# Editing a nanobody against a Nocardioides ASCH domain-containing protein

Target, an ASCH domain-containing protein from Nocardioides: MSDTESLVAAFWEVAKRRARLSSLPGYFGPSALESLAPPAWSFGDSADGEALLTELLASGSLTSEVPLSDYTDADEALPETGTLGILLDGAGAPVALVVTDEVQVSTAAAGETVSETLRVVYRA

Starting nanobody, numbered sequentially along its chain: QVQLVESGGGSVQAGGSLRLSCAASGSTAFVNYYGWFRQAPGKEREGVAALRTGTGRTYYADSVKGRFTVSLDNAKNTVYLQMNSLKPEDTALYYCAASFIRLLVGIEPDDFLYWGQGTQVTVSA

Predicted structure:
């Protein structure tokens, strides 16, 4: 019986071999990550989440913006450039290895926003 | 797959307390949030509380702040909802849920992928 942990581990074994990890910004070598998969996460299984996933997979890149308050109200750290993640679909299956290419905090009339650019570095 | 099994529901008089439990099993290593939701007859399912795994940060609906406490026992993979100062308005079917979402904004059902069967809480006046 497979579960998400087993699927993610199998996905990571293939992804780390097929991806050019040494060329990613901020990556410090395969051996630092060799025994552990990057964090896995999803956009959720709502229509909005499925649309984001579809766009990211179709174009290979996705830039999204959210209010800074979404992070600060939740007491959550901003994403960091160079961070790897394993993206799950709405059913919890791993579908892509992504990297955070860029994170910017910008001021808008309604307040500060966080812009994050994700790039697909390997897809199943 | 994440399996969630709630327990601890029951009947209590207003002002009383109950502690709900939610045993989690399966692919729990990637769960980023556990949540508690409730649904009264004829109403939409609403978020009650959530807990970020790893940090332990907790979030509550305004209607339960100061009365309910969510917690996680990592050793048992069990999520708790301590409900104090219960009111008749708290009567509902309570669900445990799990999410792989990276950043939760509000306690919204659409952000949670796995659900338990629910446990009934009835608070009499």
């Amino acid at each position: 019986m497979s579960d998400t942990e087993s699927l993610v581990a199998a996905f990571w074994e293939v992804a780390k071999r097929r991806a050019r990890l040494s060329s990613l910004p901020g990556y410090f070598g395969p051996s630092a990550l060799e025994s552990l998969a990057p964090p896995a996460w999803s956009f959720g299984d709502s229509a909005d989440g499925e649309a984001l996933l579809t766009e990211l997979l179709a174009s290979g890149s996705l830039t999204s913006e959210v209010p800074l308050s979404d992070y600060t109200d939740a007491d959550e750290a901003l994403p960091e450039t160079g961070t790897l993640g394993i993206l799950l679909d709405g059913a919890g299956a791993p579908v892509a290895l992504v990297v955070t290419d860029e994170v910017q905090v910008s001021t808008a009339a309604a307040g500060e926003t966080v812009s994050e650019t994700l790039r697909v570095v390997y897809r199943a | 797959q994440v399996q969630l099994v709630e327990s601890g529901g029951g009947s209590v008089q207003a002002g009383g307390s109950l502690r709900l439990s939610c045993a989690a099993s399966g692919s729990t290593a990637f769960v980023n949030y556990y949540g508690w939701f409730r649904q009264a007859p004829g109403k939409e399912r609403e978020g009650v509380a959530a807990l970020r795994t790893g940090t332990g940060r907790t979030y509550y609906a305004d209607s339960v702040k100061g009365r309910f406490t969510v917690s996680l026992d990592n050793a048992k993979n069990t999520v708790y909802l301590q409900m104090n100062s219960l009111k008749p308005e708290d009567t509902a079917l309570y669900y445990c849920a799990a999410s792989f979402i990276r950043l939760l904004v509000g306690i919204e059902p659409d952000d949670f992928l796995y659900w338990g069967q629910g446990t009934q809480v009835t608070v009499s006046a």

All structures and effects on binding are computational predictions, not measurements.

## 1. R102K/L103S

Binding-wise, the R102K/L103S variant is predicted to be severely impaired. In the starting CDR3, R102 lies against target W41 and forms a salt bridge with target E116, while L103 touches target D70, Y71 and E76. The variant cannot be placed reliably on the target, so the loss cannot be traced to either edit. The starting design remains the baseline.

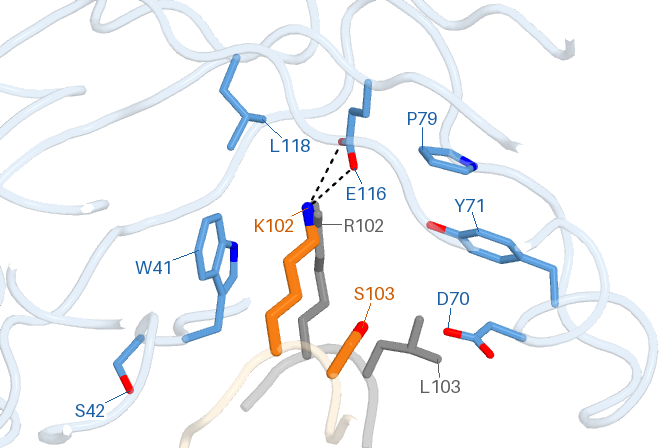
R102K/L103S, with old side chains in gray, new ones in orange, and target residues including W41, Y71 and E116 in blue. Each close-up shows one of several predicted models, with close polar atoms joined by dashes; some don't hold up in repeat predictions, and the text doesn't count them.

## 2. F30Y/L103R

By the model's reckoning, the F30Y/L103R variant is a stronger binder than the baseline. In CDR1, Y30 keeps the phenylalanine's contacts with target T4, E5, V8 and A40. In CDR3, R103 leaves target D70, stays against Y71 and forms a salt bridge with E76. Placing a positive charge beside this carboxylate plausibly helps, although the two edits are not separated. Both are carried forward.

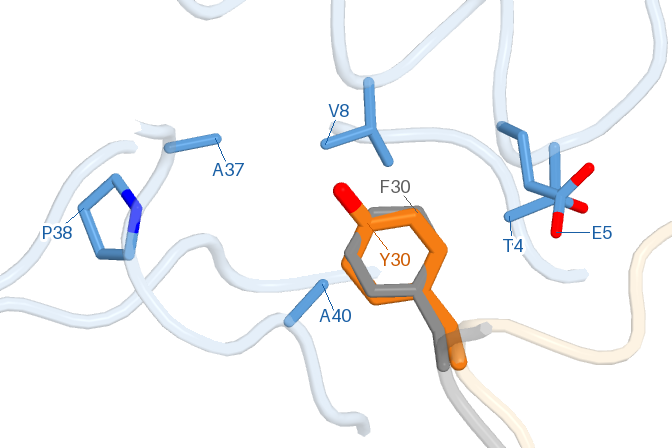
F30Y with target T4, E5, V8 and A40.

## 3. A29L

The binder with A29L is a stronger predicted hit than the baseline. Like alanine, leucine at this CDR1 position touches target E5 and hydrogen-bonds to it through the backbone. The gains lie elsewhere: binder Y30 reaches target P39, and binder D110 adds a backbone hydrogen bond with target D45. The larger side chain may therefore act indirectly, by adjusting how the loops sit. A29L joins the baseline.

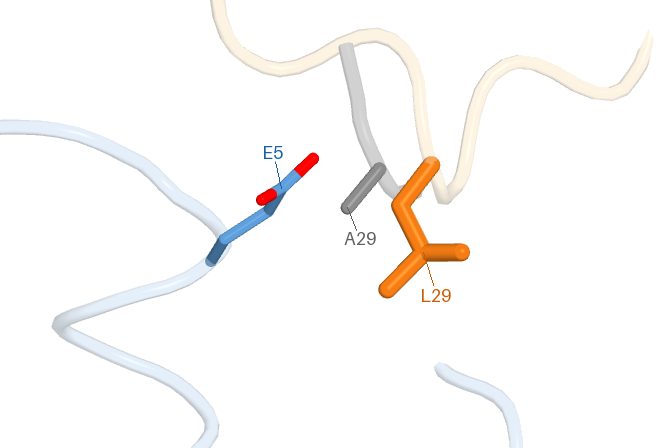
A29L with target E5.

## 4. R57Y/D110E

Computationally, the binder carrying R57Y/D110E binds comparably to the baseline. In CDR2, tyrosine covers target D73 and A74 as arginine does. In CDR3, the longer glutamate still touches target S46 but gives up the backbone hydrogen bonds with D45 and S46, suggesting that these are dispensable or compensated. Neither edit is kept.

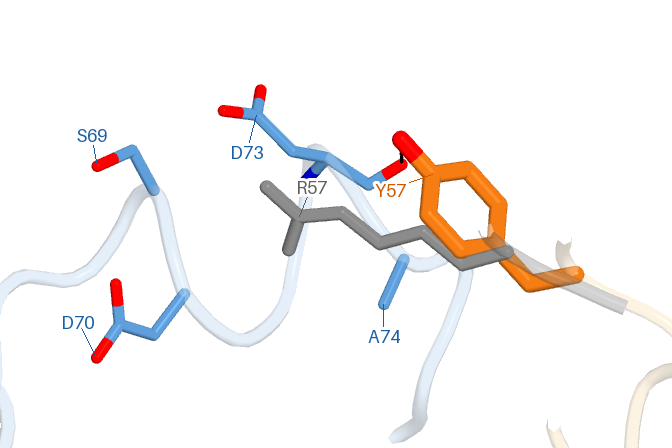
R57Y with target S69, D70, D73 and A74.

## 5. D110N/L113S

The D110N/L113S variant is predicted to bind the target worse. In CDR3, neutral N110 only grazes target D45 and S46, without the aspartate's backbone bonds, and the small, polar S113 loses the leucine's packing against target A91. The salt bridge from binder R103 to target E76 also disappears, which suggests a wider loosening of the loop. The baseline stands.

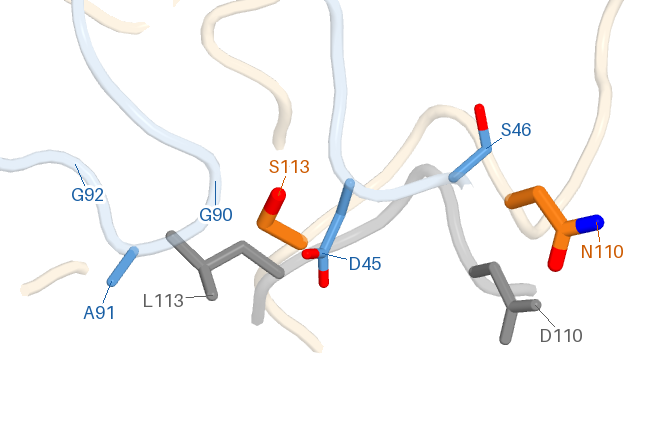
D110N/L113S with target D45, S46, G90 and A91.

## 6. F100H/V105T

Carrying F100H/V105T, the binder is improved in modelled binding relative to the baseline. In CDR3, the smaller, more polar H100 retains packing with target T4 and L88 and the backbone bond with S42, but no longer reaches G92. Binder position 105 makes no persistent contact as either residue. A hydrogen bond to the target T4 backbone passes from binder S27 to Q1. These changes do not clearly explain the gain. Both edits enter the baseline.

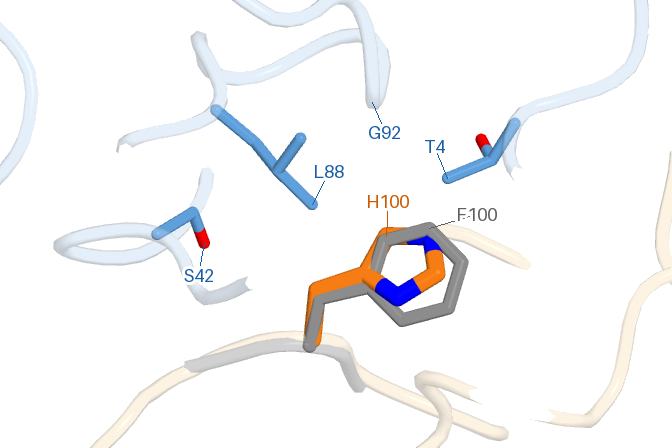
F100H with target T4, S42, L88 and G92.

## 7. E108R

In predicted binding, the E108R variant is essentially unchanged. The CDR3 glutamate has no stable target contact, and arginine merely brushes target S46. The position is probably too peripheral for a charge reversal to matter, even against an acidic target. The edit is not retained.

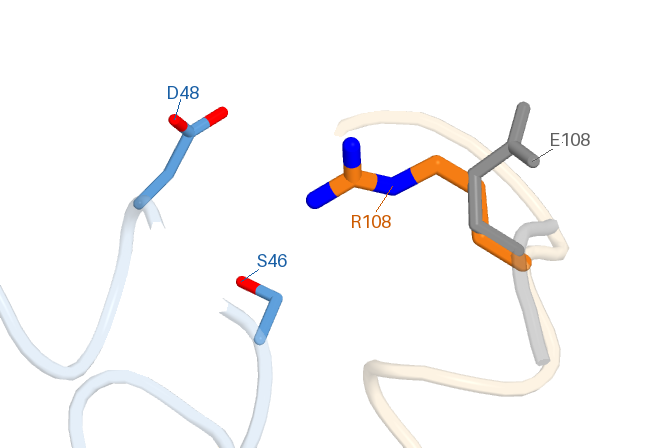
E108R with target S46 and D48.

## 8. T55N/I101R

As modelled, the T55N/I101R variant is a much weaker binder than the baseline. In CDR2, N55 loses the threonine's contact with target E76. In CDR3, R101 still lies against target F43 and G44 and adds a hydrogen bond to the F43 backbone, but neighbouring binder R102 loses its backbone bond with target S42. A long, charged residue may fit poorly where the compact, hydrophobic isoleucine sits, though T55N could contribute. Both edits are dropped.

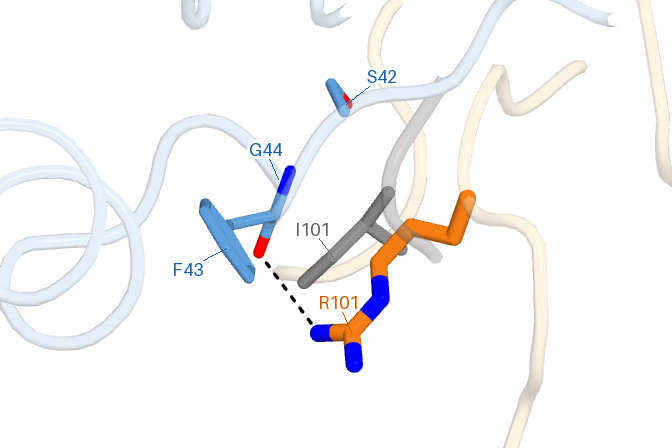
I101R with target S42, F43 and G44.

## 9. R102I/D110H

The binder with R102I/D110H is computed to be a weaker hit than the baseline. I102 preserves packing with target W41 and the backbone bond with S42, but cannot form the salt bridge with E116. Binder H110 touches target S46 without the aspartate's backbone bond. Since round 4 tolerates losing that bond, the missing charge pair is the likelier cause, though histidine may carry its own cost. Neither edit is adopted.

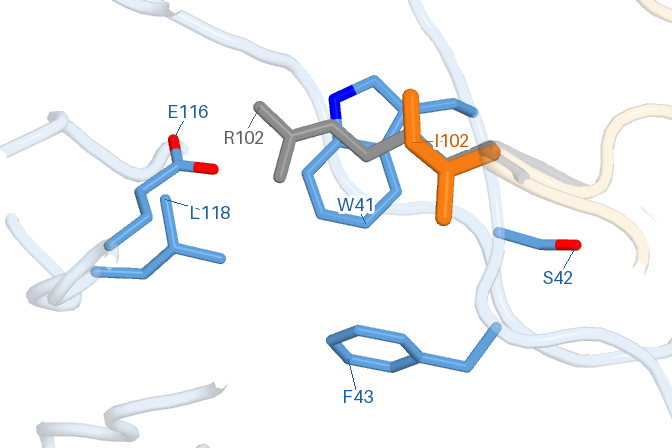
R102I with target W41, S42 and E116.

## 10. T55I

In the calculations, the binder carrying T55I binds on a par with the baseline. Isoleucine, which replaces the threonine hydroxyl with hydrocarbon, barely reaches target E76, and binder R52 also stops packing against that residue. This CDR2 packing appears to contribute little. The baseline keeps T55.

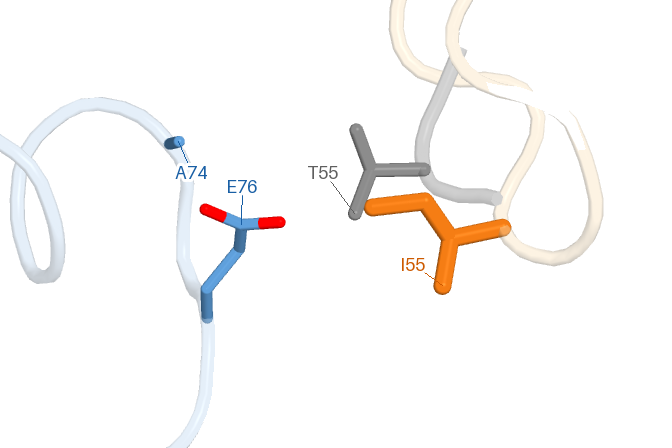
T55I with target A74 and E76.

## 11. T55S/H100Y

The T55S/H100Y variant is expected to bind the target about as well as the baseline. Serine maintains the contact with target E76. Tyrosine keeps the histidine's contacts, reaches target G92 and hydrogen-bonds to target T4. Other polar contacts appear, but binder Q1 loses its hydrogen bonds to T4 and its contact with target D3, so gains and losses may cancel. The edits are set aside.

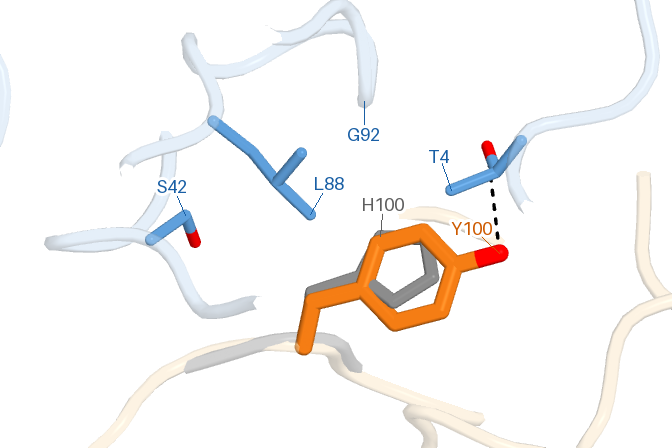
H100Y with target T4, S42, L88 and G92.

## 12. Y30R/Y114F

Carrying Y30R/Y114F, the binder is greatly impaired in predicted binding. The Y30 ring rests on target E5, V8, P39 and A40. Arginine gains a salt bridge with target E5 and a hydrogen bond to the P38 backbone, but abandons V8 and P39. CDR3 position 114 only skims target T4 either way. The new polar contacts probably cannot replace aromatic packing on this largely nonpolar patch, although Y30R is not tested alone. The baseline is retained.

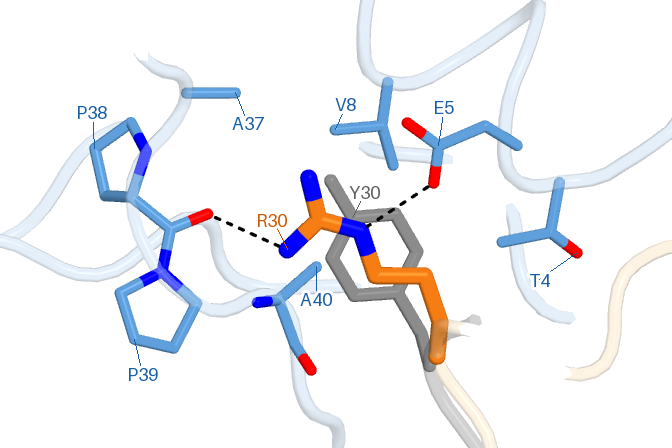
Y30R with target E5, V8, P38, P39 and A40.

## 13. Y30I/R102I

Binding-wise, the Y30I/R102I variant is computed to be heavily impaired. The edits remove both the CDR1 ring that covers target V8 and P39 and the CDR3 charge that pairs with target E116. No dependable bound structure emerges, so the isoleucines' contacts are unknown, but hydrophobicity alone seems insufficient for this pair of sites. Both edits are discarded.

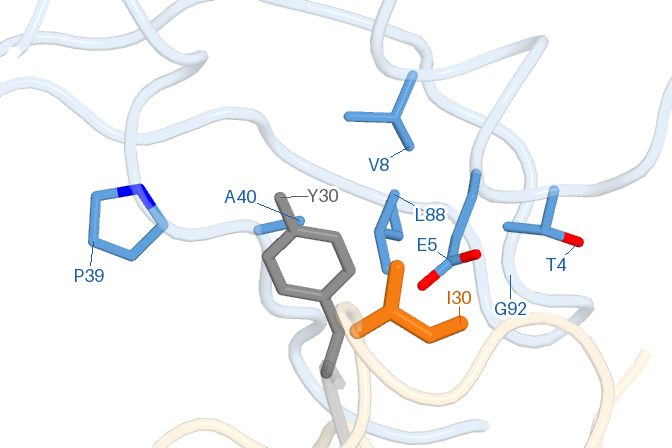
Y30I with target E5, V8, P39 and A40.

## 14. I101Q/L113K

By the model's estimate, the I101Q/L113K variant is a far weaker binder than the baseline. Glutamine keeps the isoleucine's contacts with target F43 and G44. Lysine still touches target A91, and adds a salt bridge with D45 and a hydrogen bond to the G90 backbone. These contacts do not explain the loss. One possibility is the cost of stripping water from polar groups at two formerly hydrophobic CDR3 positions. The baseline stands.

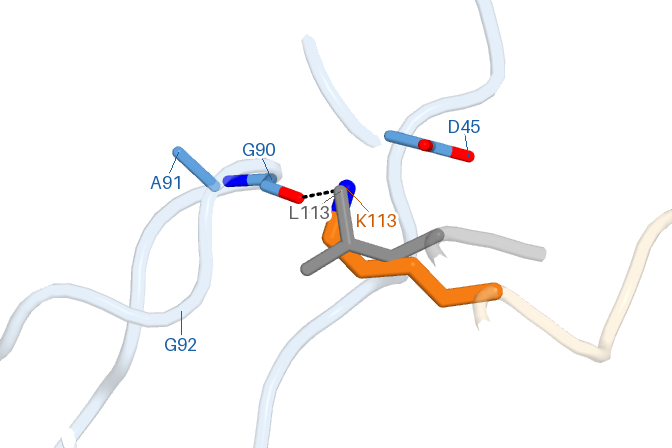
L113K with target D45, G90, A91 and G92.

## 15. Y30M/I101N

The binder with Y30M/I101N is a much weaker predicted hit than the baseline. Flexible methionine replaces the ring over target V8 and P39, and polar asparagine replaces the isoleucine against target F43 and G44. The variant's placement is too uncertain to read contacts from, so poorer nonpolar packing is only an inference. Neither edit is kept.

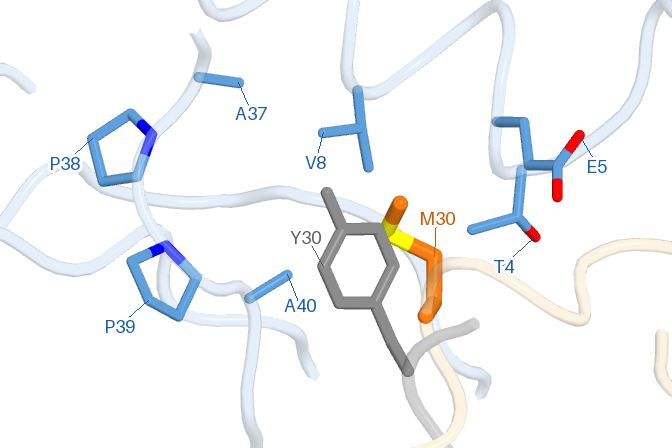
Y30M with target E5, V8, P39 and A40.

## 16. S27D/L29V

Computationally, the binder carrying S27D/L29V binds less favorably than the baseline. In CDR1, S27 touches target D3 and E5 and hydrogen-bonds to the E5 backbone. Aspartate keeps these contacts and adds target T4, but brings a negative charge close to both acids. Binder V29 still touches target E5 yet lacks the leucine's backbone bond to it, and binder Q1 loses its bonds to target T4. Repulsion, lost hydrogen bonds or both may be responsible. The edits are dropped.

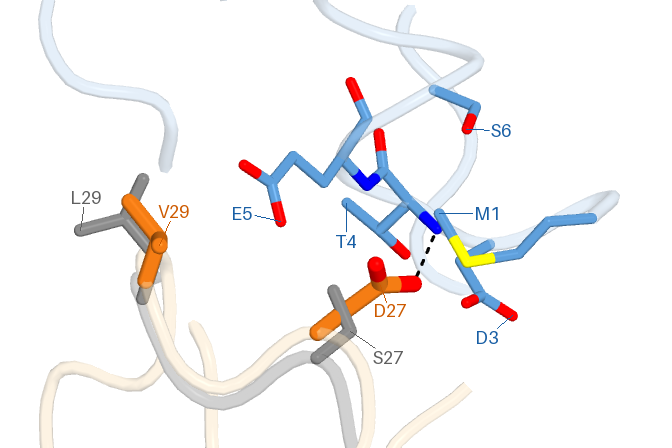
S27D/L29V with target D3, T4 and E5.

## 17. Y30G/I101E

The Y30G/I101E variant is predicted to bind the target far worse. Glycine removes the side chain that covers target E5, V8, P39 and A40, while glutamate puts a charge at the position facing target F43 and G44. Either could be costly, but with no reliable complex their effects cannot be distinguished. Neither is carried forward.

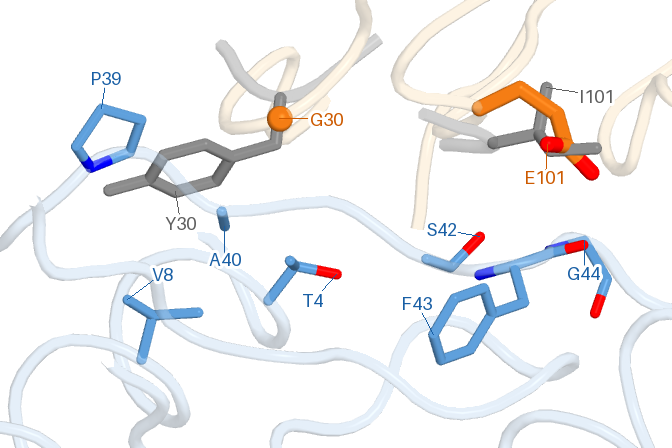
Y30G/I101E with target V8, P39, A40, F43 and G44.

## The final design and what the target favors

The best design carries A29L/F30Y/F100H/L103R/V105T and is predicted to bind far better than the start, with a confidently modelled interface.

Final sequence: QVQLVESGGGSVQAGGSLRLSCAASGSTLYVNYYGWFRQAPGKEREGVAALRTGTGRTYYADSVKGRFTVSLDNAKNTVYLQMNSLKPEDTALYYCAASHIRRLTGIEPDDFLYWGQGTQVTVSA

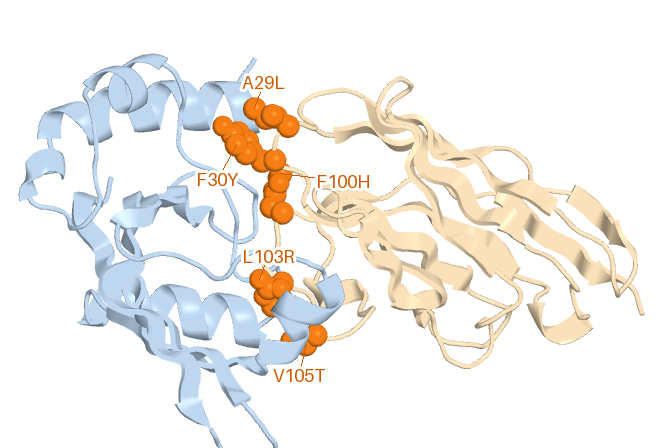
The final complex, with the target in pale blue, the binder in pale orange and side chains that differ from the start as orange spheres.

Because most edits are tested in pairs, preferences at single positions remain inferences. The predictions favor a CDR3 whose backbone bonds to target S42 at binder positions 100 and 102. Position 100 accommodates a ring, histidine or tyrosine, against target T4 and L88, and position 101 favors hydrophobic isoleucine against target F43 and G44. Arginines at 102 and 103 pair with target E116 and E76, respectively. In CDR1, the predictions favor leucine at 29, an aromatic residue at 30 over target V8 and P39, and neutral serine at 27. An acid at binder position 110 and leucine at 113 appear worth keeping, whereas 55, 57 and 108 tolerate some change.

The predictions disfavor designs that lose the ring at binder position 30, make 101 polar or charged, replace R102, or set an acid beside target D3 and E5. Despite the target's acidity, a new salt bridge does not ensure better predicted binding, particularly when it displaces nonpolar packing.